Reading a minibinder's interface with a SnoaL-like protein

A leucine stood out on the target's surface, a greasy side chain on a strand with acidic and basic residues nearby. The target was a SnoaL-like domain-containing protein from Burkholderiaceae, possibly represented here by just one domain, and the binder was a 94-residue minibinder. Every structure and outcome below was computed, with effects on binding inferred from models of the complex and nothing measured.

Target sequence: MKNMLGETQTIDVRTRLACEHTVVSFMAHFDQREFDAMEAYLDPDGTWLRADGAVDGIAGLRELAKAMPADIRVRHVLSNFRMTRRDASHVTVRSYVTVYREQSNCDTSPACFSAPHLVGRYTDELVLTDGAWRITHKSVIRDFVRD

Starting binder sequence: DEEDEEDEEEREEIAEKMLEALKSGKMPEFDFEADLEEMLDGDKEVPIKLLAVLAKMAKNGEEMSKFQKVMLKYLARVAKEYGFKVEDGEVVPQ

Computed backbone of the complex, before any changes:
């Protein structure tokens, strides 16, 4: 039974933690400007539909990294993970994302903000390749945006 | 009956909106990803039709936007799970 009943199957704890690690680490590295480290979590031909554009594979990720403004501080806070194992090597991860993004006005001080930049839902399709879970597709649905 | 006709018209409108957005090559202003997820749950023929358009464009050497290239890769992976592949610009059973 691979349809809706398969989507409710329990995922073993090790797989759930490994998949969560992948999606959390991908965004944590992005937020810390550790862009080279992100590549370990994206399939070489992985795709990412961002709210502001599309990223095509590792080459697309490197283009995004070069375009990131130096004076922006961003944090992607992931929560409410729900996962569906589609088969032995494929997992779908759904999560909420709260995005804080502000122009930094001091190297050593917290940035000021009044509200999140964006609150939405991520869907991450993962594949197990050579013992590591990698993102093959990431997309976002925006539920709340700052004016 | 009347309810069935209204549901089919709504699905057709959503599918046409998605197809037009994909053909344009511009990132859509409507929530394309939400509509696609709904079609994947219910009407898998629509994702296959979207893939067929992109596969033909690629075969013909047409210029494709980043959005179209990303969607081609993603939909090809989805189709593979449904038992289809892209061969020579066509979507065919595996």
């Amino acid at each position: 039974m691979k349809n809706m009943l398969g989507e409710t199957q329990t995922i073993d704890v090790r797989t759930r933690l490994a998949c969560e690690h992948t999606v959390v680490s991908f965004m944590a590295h992005f937020d810390q400007r550790e862009f080279d480290a992100m590549e370990a979590y994206l399939d070489p031909d992985g795709t990412w539909l961002r709210a502001d554009g599309a990223v095509d594979g590792i080459a697309g990720l490197r283009e995004l990294a070069k375009a990131m403004p130096a004076d922006i501080r961003v944090r992607h806070v992931l929560s409410n993970f729900r996962m569906t194992r589609r088969d032995a090597s494929h997992v779908t991860v759904r999560s909420y994302v709260t995005v804080y993004r502000e122009q930094s006005n001091c190297d050593t001080s917290p940035a000021c903000f009044s509200a999140p930049h964006l609150v939405g839902r991520y869907t991450d399709e993962l594949v197990l390749t050579d013992g590591a879970w990698r993102i093959t597709h990431k997309s976002v649905i925006r539920d709340f945006v700052r004016d | 009956d009347e309810e069935d006709e209204e549901d089919e018209e709504e699905r057709e409108e959503i599918a046409e909106k998605m197809l037009e957005a994909l053909k344009s090559g511009k990132m859509p202003e409507f929530d394309f990803e939400a509509d696609l997820e709904e079609m994947l749950d219910g009407d898998k023929e629509v994702p296959i039709k979207l893939l067929a358009v992109l596969a033909k464009m690629a075969k013909n050497g047409e210029e494709m936007s980043k959005f179209q290239k990303v969607m081609l890769k993603y939909l090809a992976r989805v189709a593979k799970e449904y038992g289809f592949k892209v061969e020579d610009g066509e979507v065919v059973p595996q």

That leucine was the target's Leu49. In the starting model, the binder's fourth helix lay across it and reached the target's Asp45, Asp56 and His137, while the second helix met the target's Arg94 and Ile141. Each mutant carried swaps in the binder and was compared with the running best, initially the starting design.

The first mutant changed glutamate 33 to isoleucine and glutamate 37 to leucine, both in the second helix, and predicted binding was far weaker. Glu33 had rested against the target's Leu49, and Glu37 had formed a salt bridge with its Arg94. The mutant could not be placed reliably on the target. Leucine cannot pair with an arginine's charge, which offered one explanation, but the two swaps could not be judged separately.

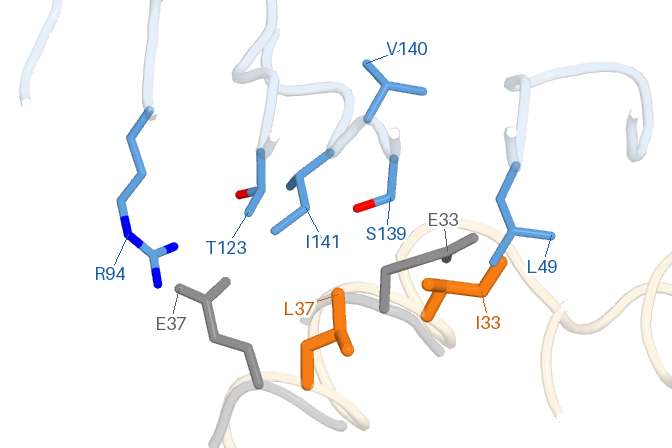
Glutamate 33 to isoleucine and glutamate 37 to leucine, overlaid on the earlier pose near the target's Leu49, Arg94 and Ile141, with old side chains gray, new ones orange and target residues blue. Each close-up shows one of several predicted models, with close polar atoms joined by dashes; the text follows the consensus of the predictions, so the two can differ.

Swapping alanine 34 to glutamate was predicted to be harmless, though no real help. In the second helix, Ala34 had packed against the target's Ile141. Glutamate kept that contact and added a salt bridge to the target's Arg121, while the binder's Glu33 gained a hydrogen bond to the target's Ser139. Exposed polar contacts often barely repay the cost of shedding water, which may explain the draw. The starting design stayed.

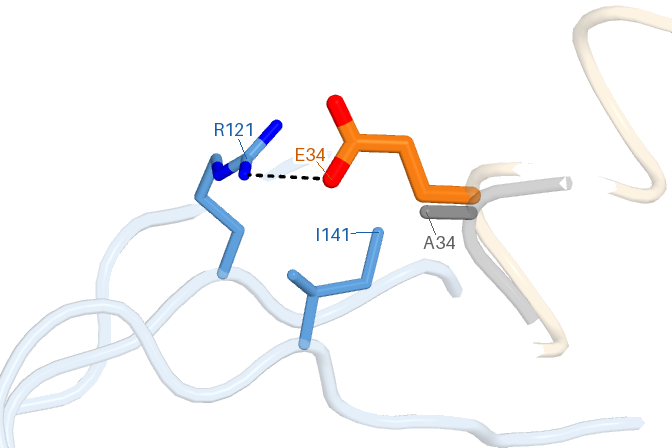
Alanine 34 to glutamate, beside the target's Arg121 and Ile141.

With valine 70 to leucine, the modelled interface deteriorated sharply. Val70 sat in the fourth helix, nestled against the target's Thr47, Leu49, Ala54 and Asp56, and its replacement left no trustworthy binding pose. Leucine is equally at home in a greasy contact but reaches farther, so the likely problem was fit: a longer side chain could hold the helix away from the strands.

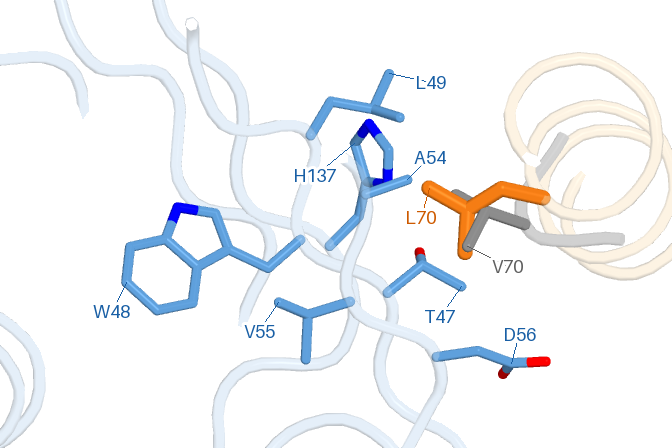
Valine 70 to leucine, among the target's Thr47, Leu49, Ala54 and Asp56.

The next mutant combined glutamate 33 to alanine with lysine 69 to arginine, and it outperformed the running best in silico. Ala33 gave up the glutamate's contact with the target's Leu49 and only brushed its Ser139, Val140 and Ile141. On the fourth helix, Lys69 had hardly reached the target's Asp56, whereas Arg69 formed a salt bridge with it. Arginine's broad charged tip suits a carboxylate, but removing the glutamate could also have helped. Both swaps were carried forward.

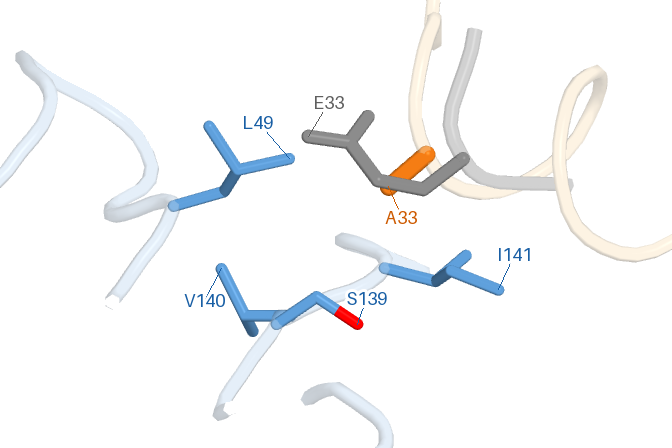
Glutamate 33 to alanine, near the target's Leu49, Ser139, Val140 and Ile141.

Changing phenylalanine 67 to methionine weakened predicted binding. From the fourth helix, the phenyl ring had lain against the target's Leu49. Methionine settled on the target's Gly53 and Ala54 instead, the binder shifted, and its Met27 lost touch with Gly53. A rigid ring probably covered the leucine and located the helix better than a flexible chain could.

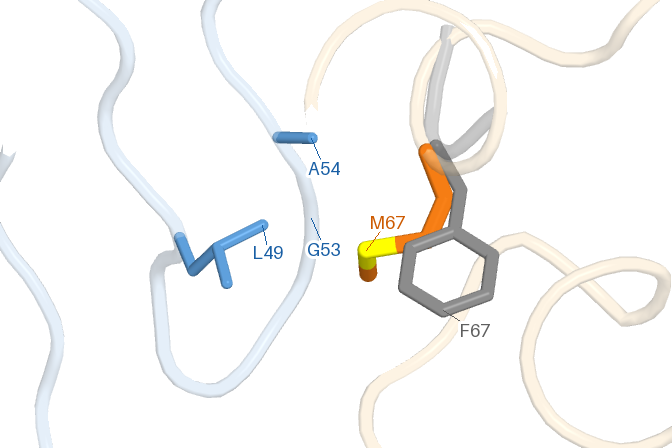
Phenylalanine 67 to methionine, with the target's Leu49, Gly53 and Ala54.

Lysine 73 to asparagine, together with tyrosine 74 to histidine, was predicted to be very harmful. In the fourth helix, Lys73 had formed salt bridges with the target's Asp45 and Asp56 while lying over its Thr47, and Tyr74 had leaned on its His137. No convincing arrangement emerged for the mutant. Short, neutral asparagine could not replace a charge spanning those aspartates, although this mutant alone could not assign the blame.

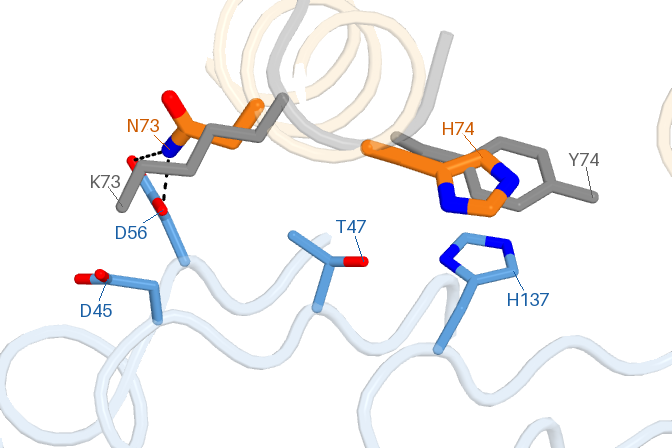
Lysine 73 to asparagine and tyrosine 74 to histidine, facing the target's Asp45, Thr47, Asp56 and His137.

A mutant pairing glutamate 29 to glycine with lysine 73 to glutamine underperformed badly in silico. Glu29, in a binder loop, had only grazed the target's Arg142, while Lys73 had linked the target's Asp45 and Asp56. Again the binding pose was uncertain. Glutamine is longer than asparagine but just as neutral, so the two mutants together pointed toward a need for positive charge at 73. Neither isolated it, and glycine might also have loosened the loop.

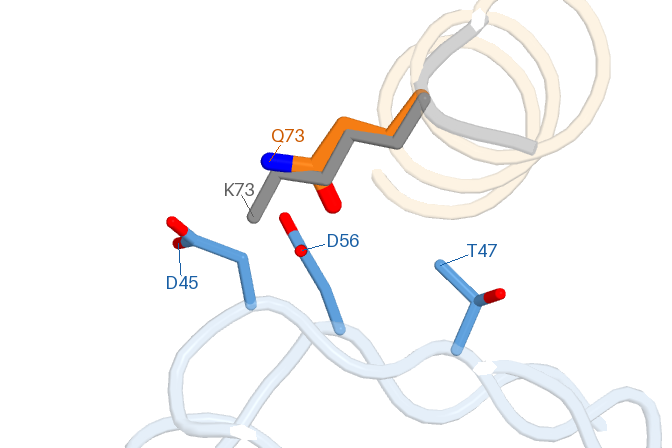
Lysine 73 to glutamine, overlaid on the earlier pose by the target's Asp45, Thr47 and Asp56.

When aspartate 31 to tyrosine came with arginine 77 to glutamine, predicted binding fell steeply. The binder's loop residue Asp31 had packed on the target's Ile141, but tyrosine merely skimmed Ile141 and Asp143. Arg77, in the fourth helix, had hydrogen-bonded to the target's Thr47 and to the backbone of its Asp45 and Thr136; glutamine kept only a faint contact with Thr136. The binder's Arg69 also lost its salt bridge. New hydrogen bonds from the binder's Glu29 and Lys73 evidently did not compensate. Losing arginine's reach and hydrogen-bond donors was a plausible cause, though the tyrosine may have contributed.

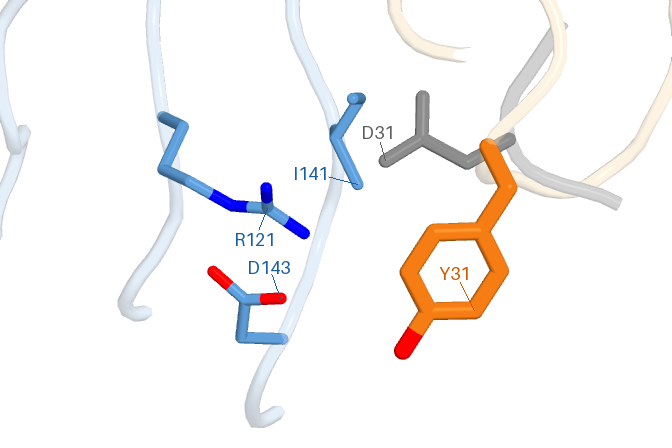
Aspartate 31 to tyrosine, with the old binder overlaid on the new pose near the target's Arg121, Ile141 and Asp143.

Lysine 66 to tyrosine made the modelled interface much worse. Lys66, in the fourth helix, had touched the target's Ala54 and formed a salt bridge with its Glu63. Tyrosine lost both contacts and lay against the target's Asp56. A bulky ring may have fitted poorly beside an aspartate already engaged by the binder's Arg69 and Lys73.

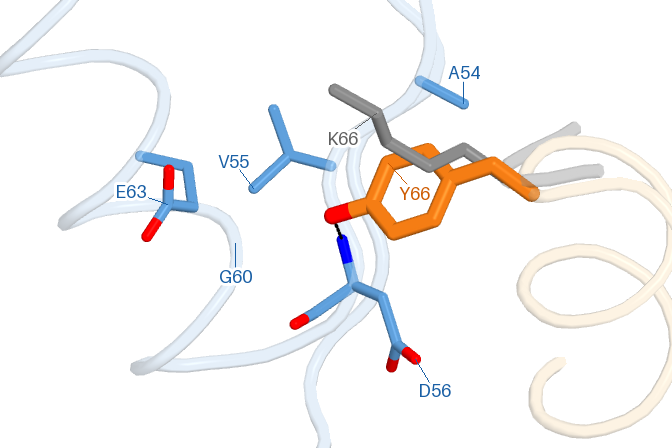
Lysine 66 to tyrosine, near the target's Ala54, Asp56 and Glu63.

For methionine 71 to tryptophan, predicted binding was much weaker. Met71, also in the fourth helix, had scarcely touched the target's Leu49, and tryptophan packed against it properly. The binder's Lys73 gained packing on the target's Asp45 but lost it on Asp56, its Arg69 lost the salt bridge to Asp56, and its Met27 left the target's Gly53. The large ring seemed to buy a local contact by disturbing its neighbours.

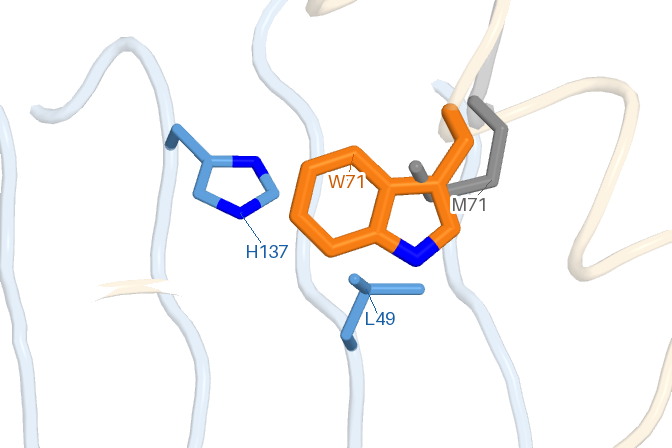
Methionine 71 to tryptophan, beside the target's Leu49 and His137.

The swap of methionine 27 to lysine was predicted to do considerable harm. Reaching from a binder loop, Met27 had rested on the target's Gly53. Lysine still touched Gly53, added the target's Asp52 and hydrogen-bonded to the backbone of its Ala51. These contacts did not explain the loss, though a charged group may have been costly where a nonpolar one had lain.

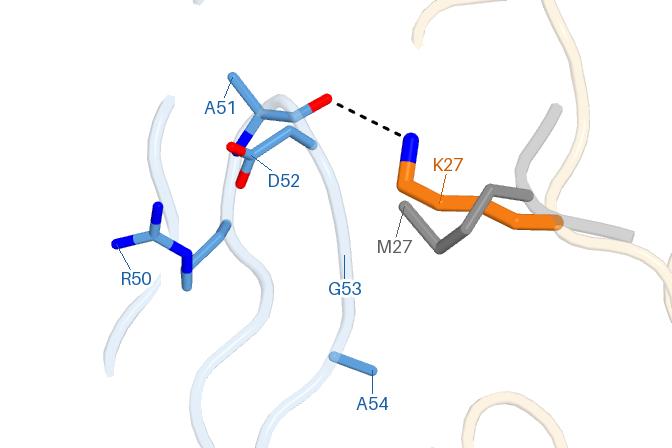
Methionine 27 to lysine, against the target's Ala51, Asp52 and Gly53.

Tyrosine 74 to histidine, this time alone, improved the modelled interface. Both rings packed against the target's His137, so the contacts left the gain unexplained; the smaller ring perhaps fitted more comfortably. The result also suggested that asparagine 73 had been the trouble in the earlier double mutant. His74 joined the running best.

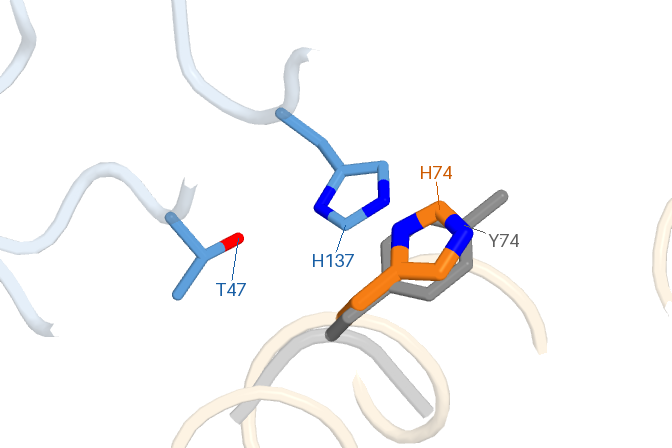
Tyrosine 74 to histidine, next to the target's Thr47 and His137.

With methionine 27 to threonine, the binder underperformed in silico. In the running best, Met27 lay across the target's Leu49 and Gly53, whereas threonine made no lasting contact. New packing between the binder's Lys66 and the target's Ala54 did not make up for it. Taken with the lysine result, this suggested that position 27 needed both length and nonpolar character.

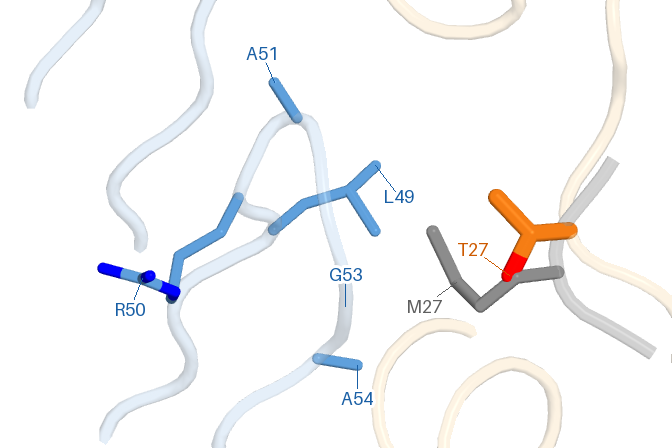
Methionine 27 to threonine, near the target's Leu49, Ala51 and Gly53.

Trimming lysine 66 to alanine was predicted to be helpful. The salt bridge to the target's Glu63 disappeared, as did a hydrogen bond from the binder's Glu37 to the target's Thr123, and Ala66 packed against the target's Ala54. Since tyrosine had fared poorly here, a small side chain apparently mattered more than the charge pair, perhaps by letting the helix sit snugly. This mutant became the running best.

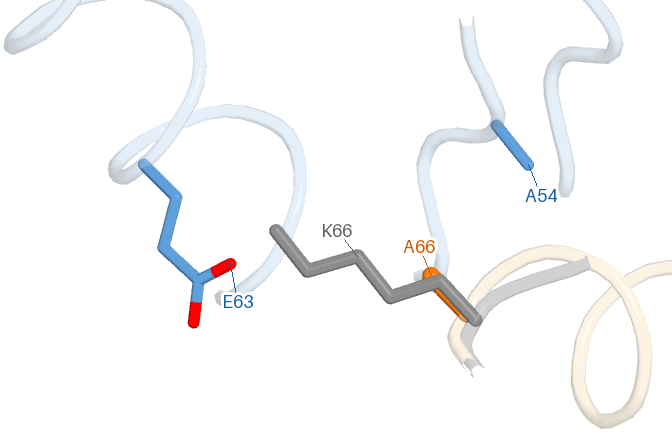
Lysine 66 to alanine, with the target's Ala54 and Glu63.

Combining glutamate 37 to valine with alanine 66 to tyrosine left predicted binding far weaker. Glu37 had paired with the target's Arg94 and packed on its Ile141, while Ala66 had met its Ala54. The mutant found no dependable pose. Tyrosine 66 had already been damaging alone, so the cost of losing Glu37 remained uncertain.

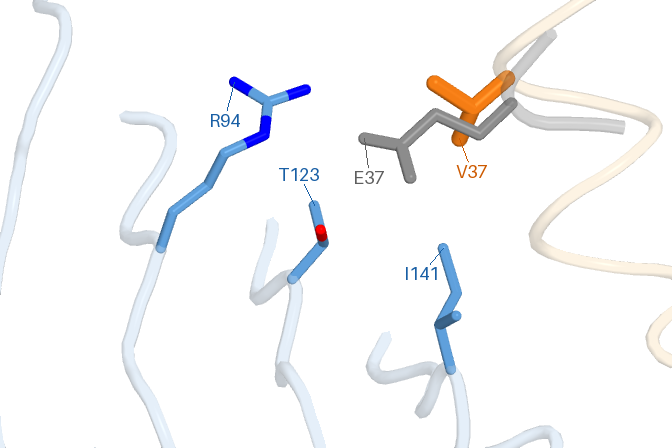
Glutamate 37 to valine, overlaid on the earlier pose near the target's Arg94, Thr123 and Ile141.

The best design overall carried glutamate 33 to alanine, lysine 66 to alanine, lysine 69 to arginine and tyrosine 74 to histidine. It far outperformed the starting design in silico, and its interface was modelled with confidence.

Final binder sequence: DEEDEEDEEEREEIAEKMLEALKSGKMPEFDFAADLEEMLDGDKEVPIKLLAVLAKMAKNGEEMSAFQRVMLKHLARVAKEYGFKVEDGEVVPQ

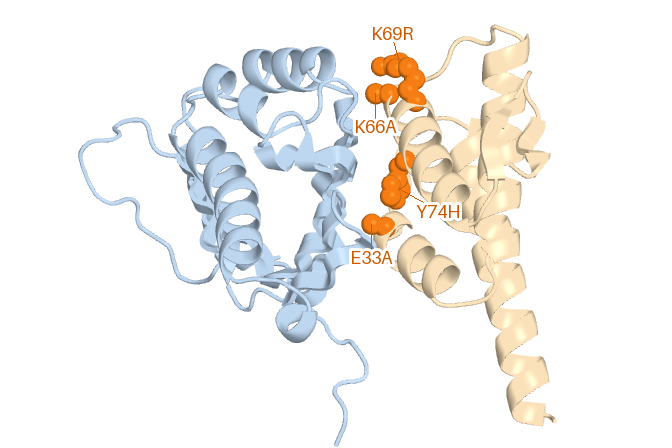
The final complex, with the target pale blue, the binder pale orange and the side chains that differ from the start as orange spheres.

The predictions favored a closely fitted fourth helix, with a small residue at binder position 66, an aromatic ring at 67 and compact valine at 70, covering the target's patch around Leu49 and Ala54. A long nonpolar side chain at 27 extended that cover to the target's Gly53, and histidine at 74 suited its His137. Around this patch, the best model used the binder's Arg69 and Lys73 against the target's aspartates, Arg77 against its backbone and Thr47, and Glu37 and Glu81 against its Arg94 and Arg86. Those polar positions were never changed alone, and Glu81 not at all, so their individual worth was less certain. The predictions argued against extra bulk at binder positions 66, 70 and 71, a charged or short residue at 27, and probably neutral replacements at 37, 73 and 77.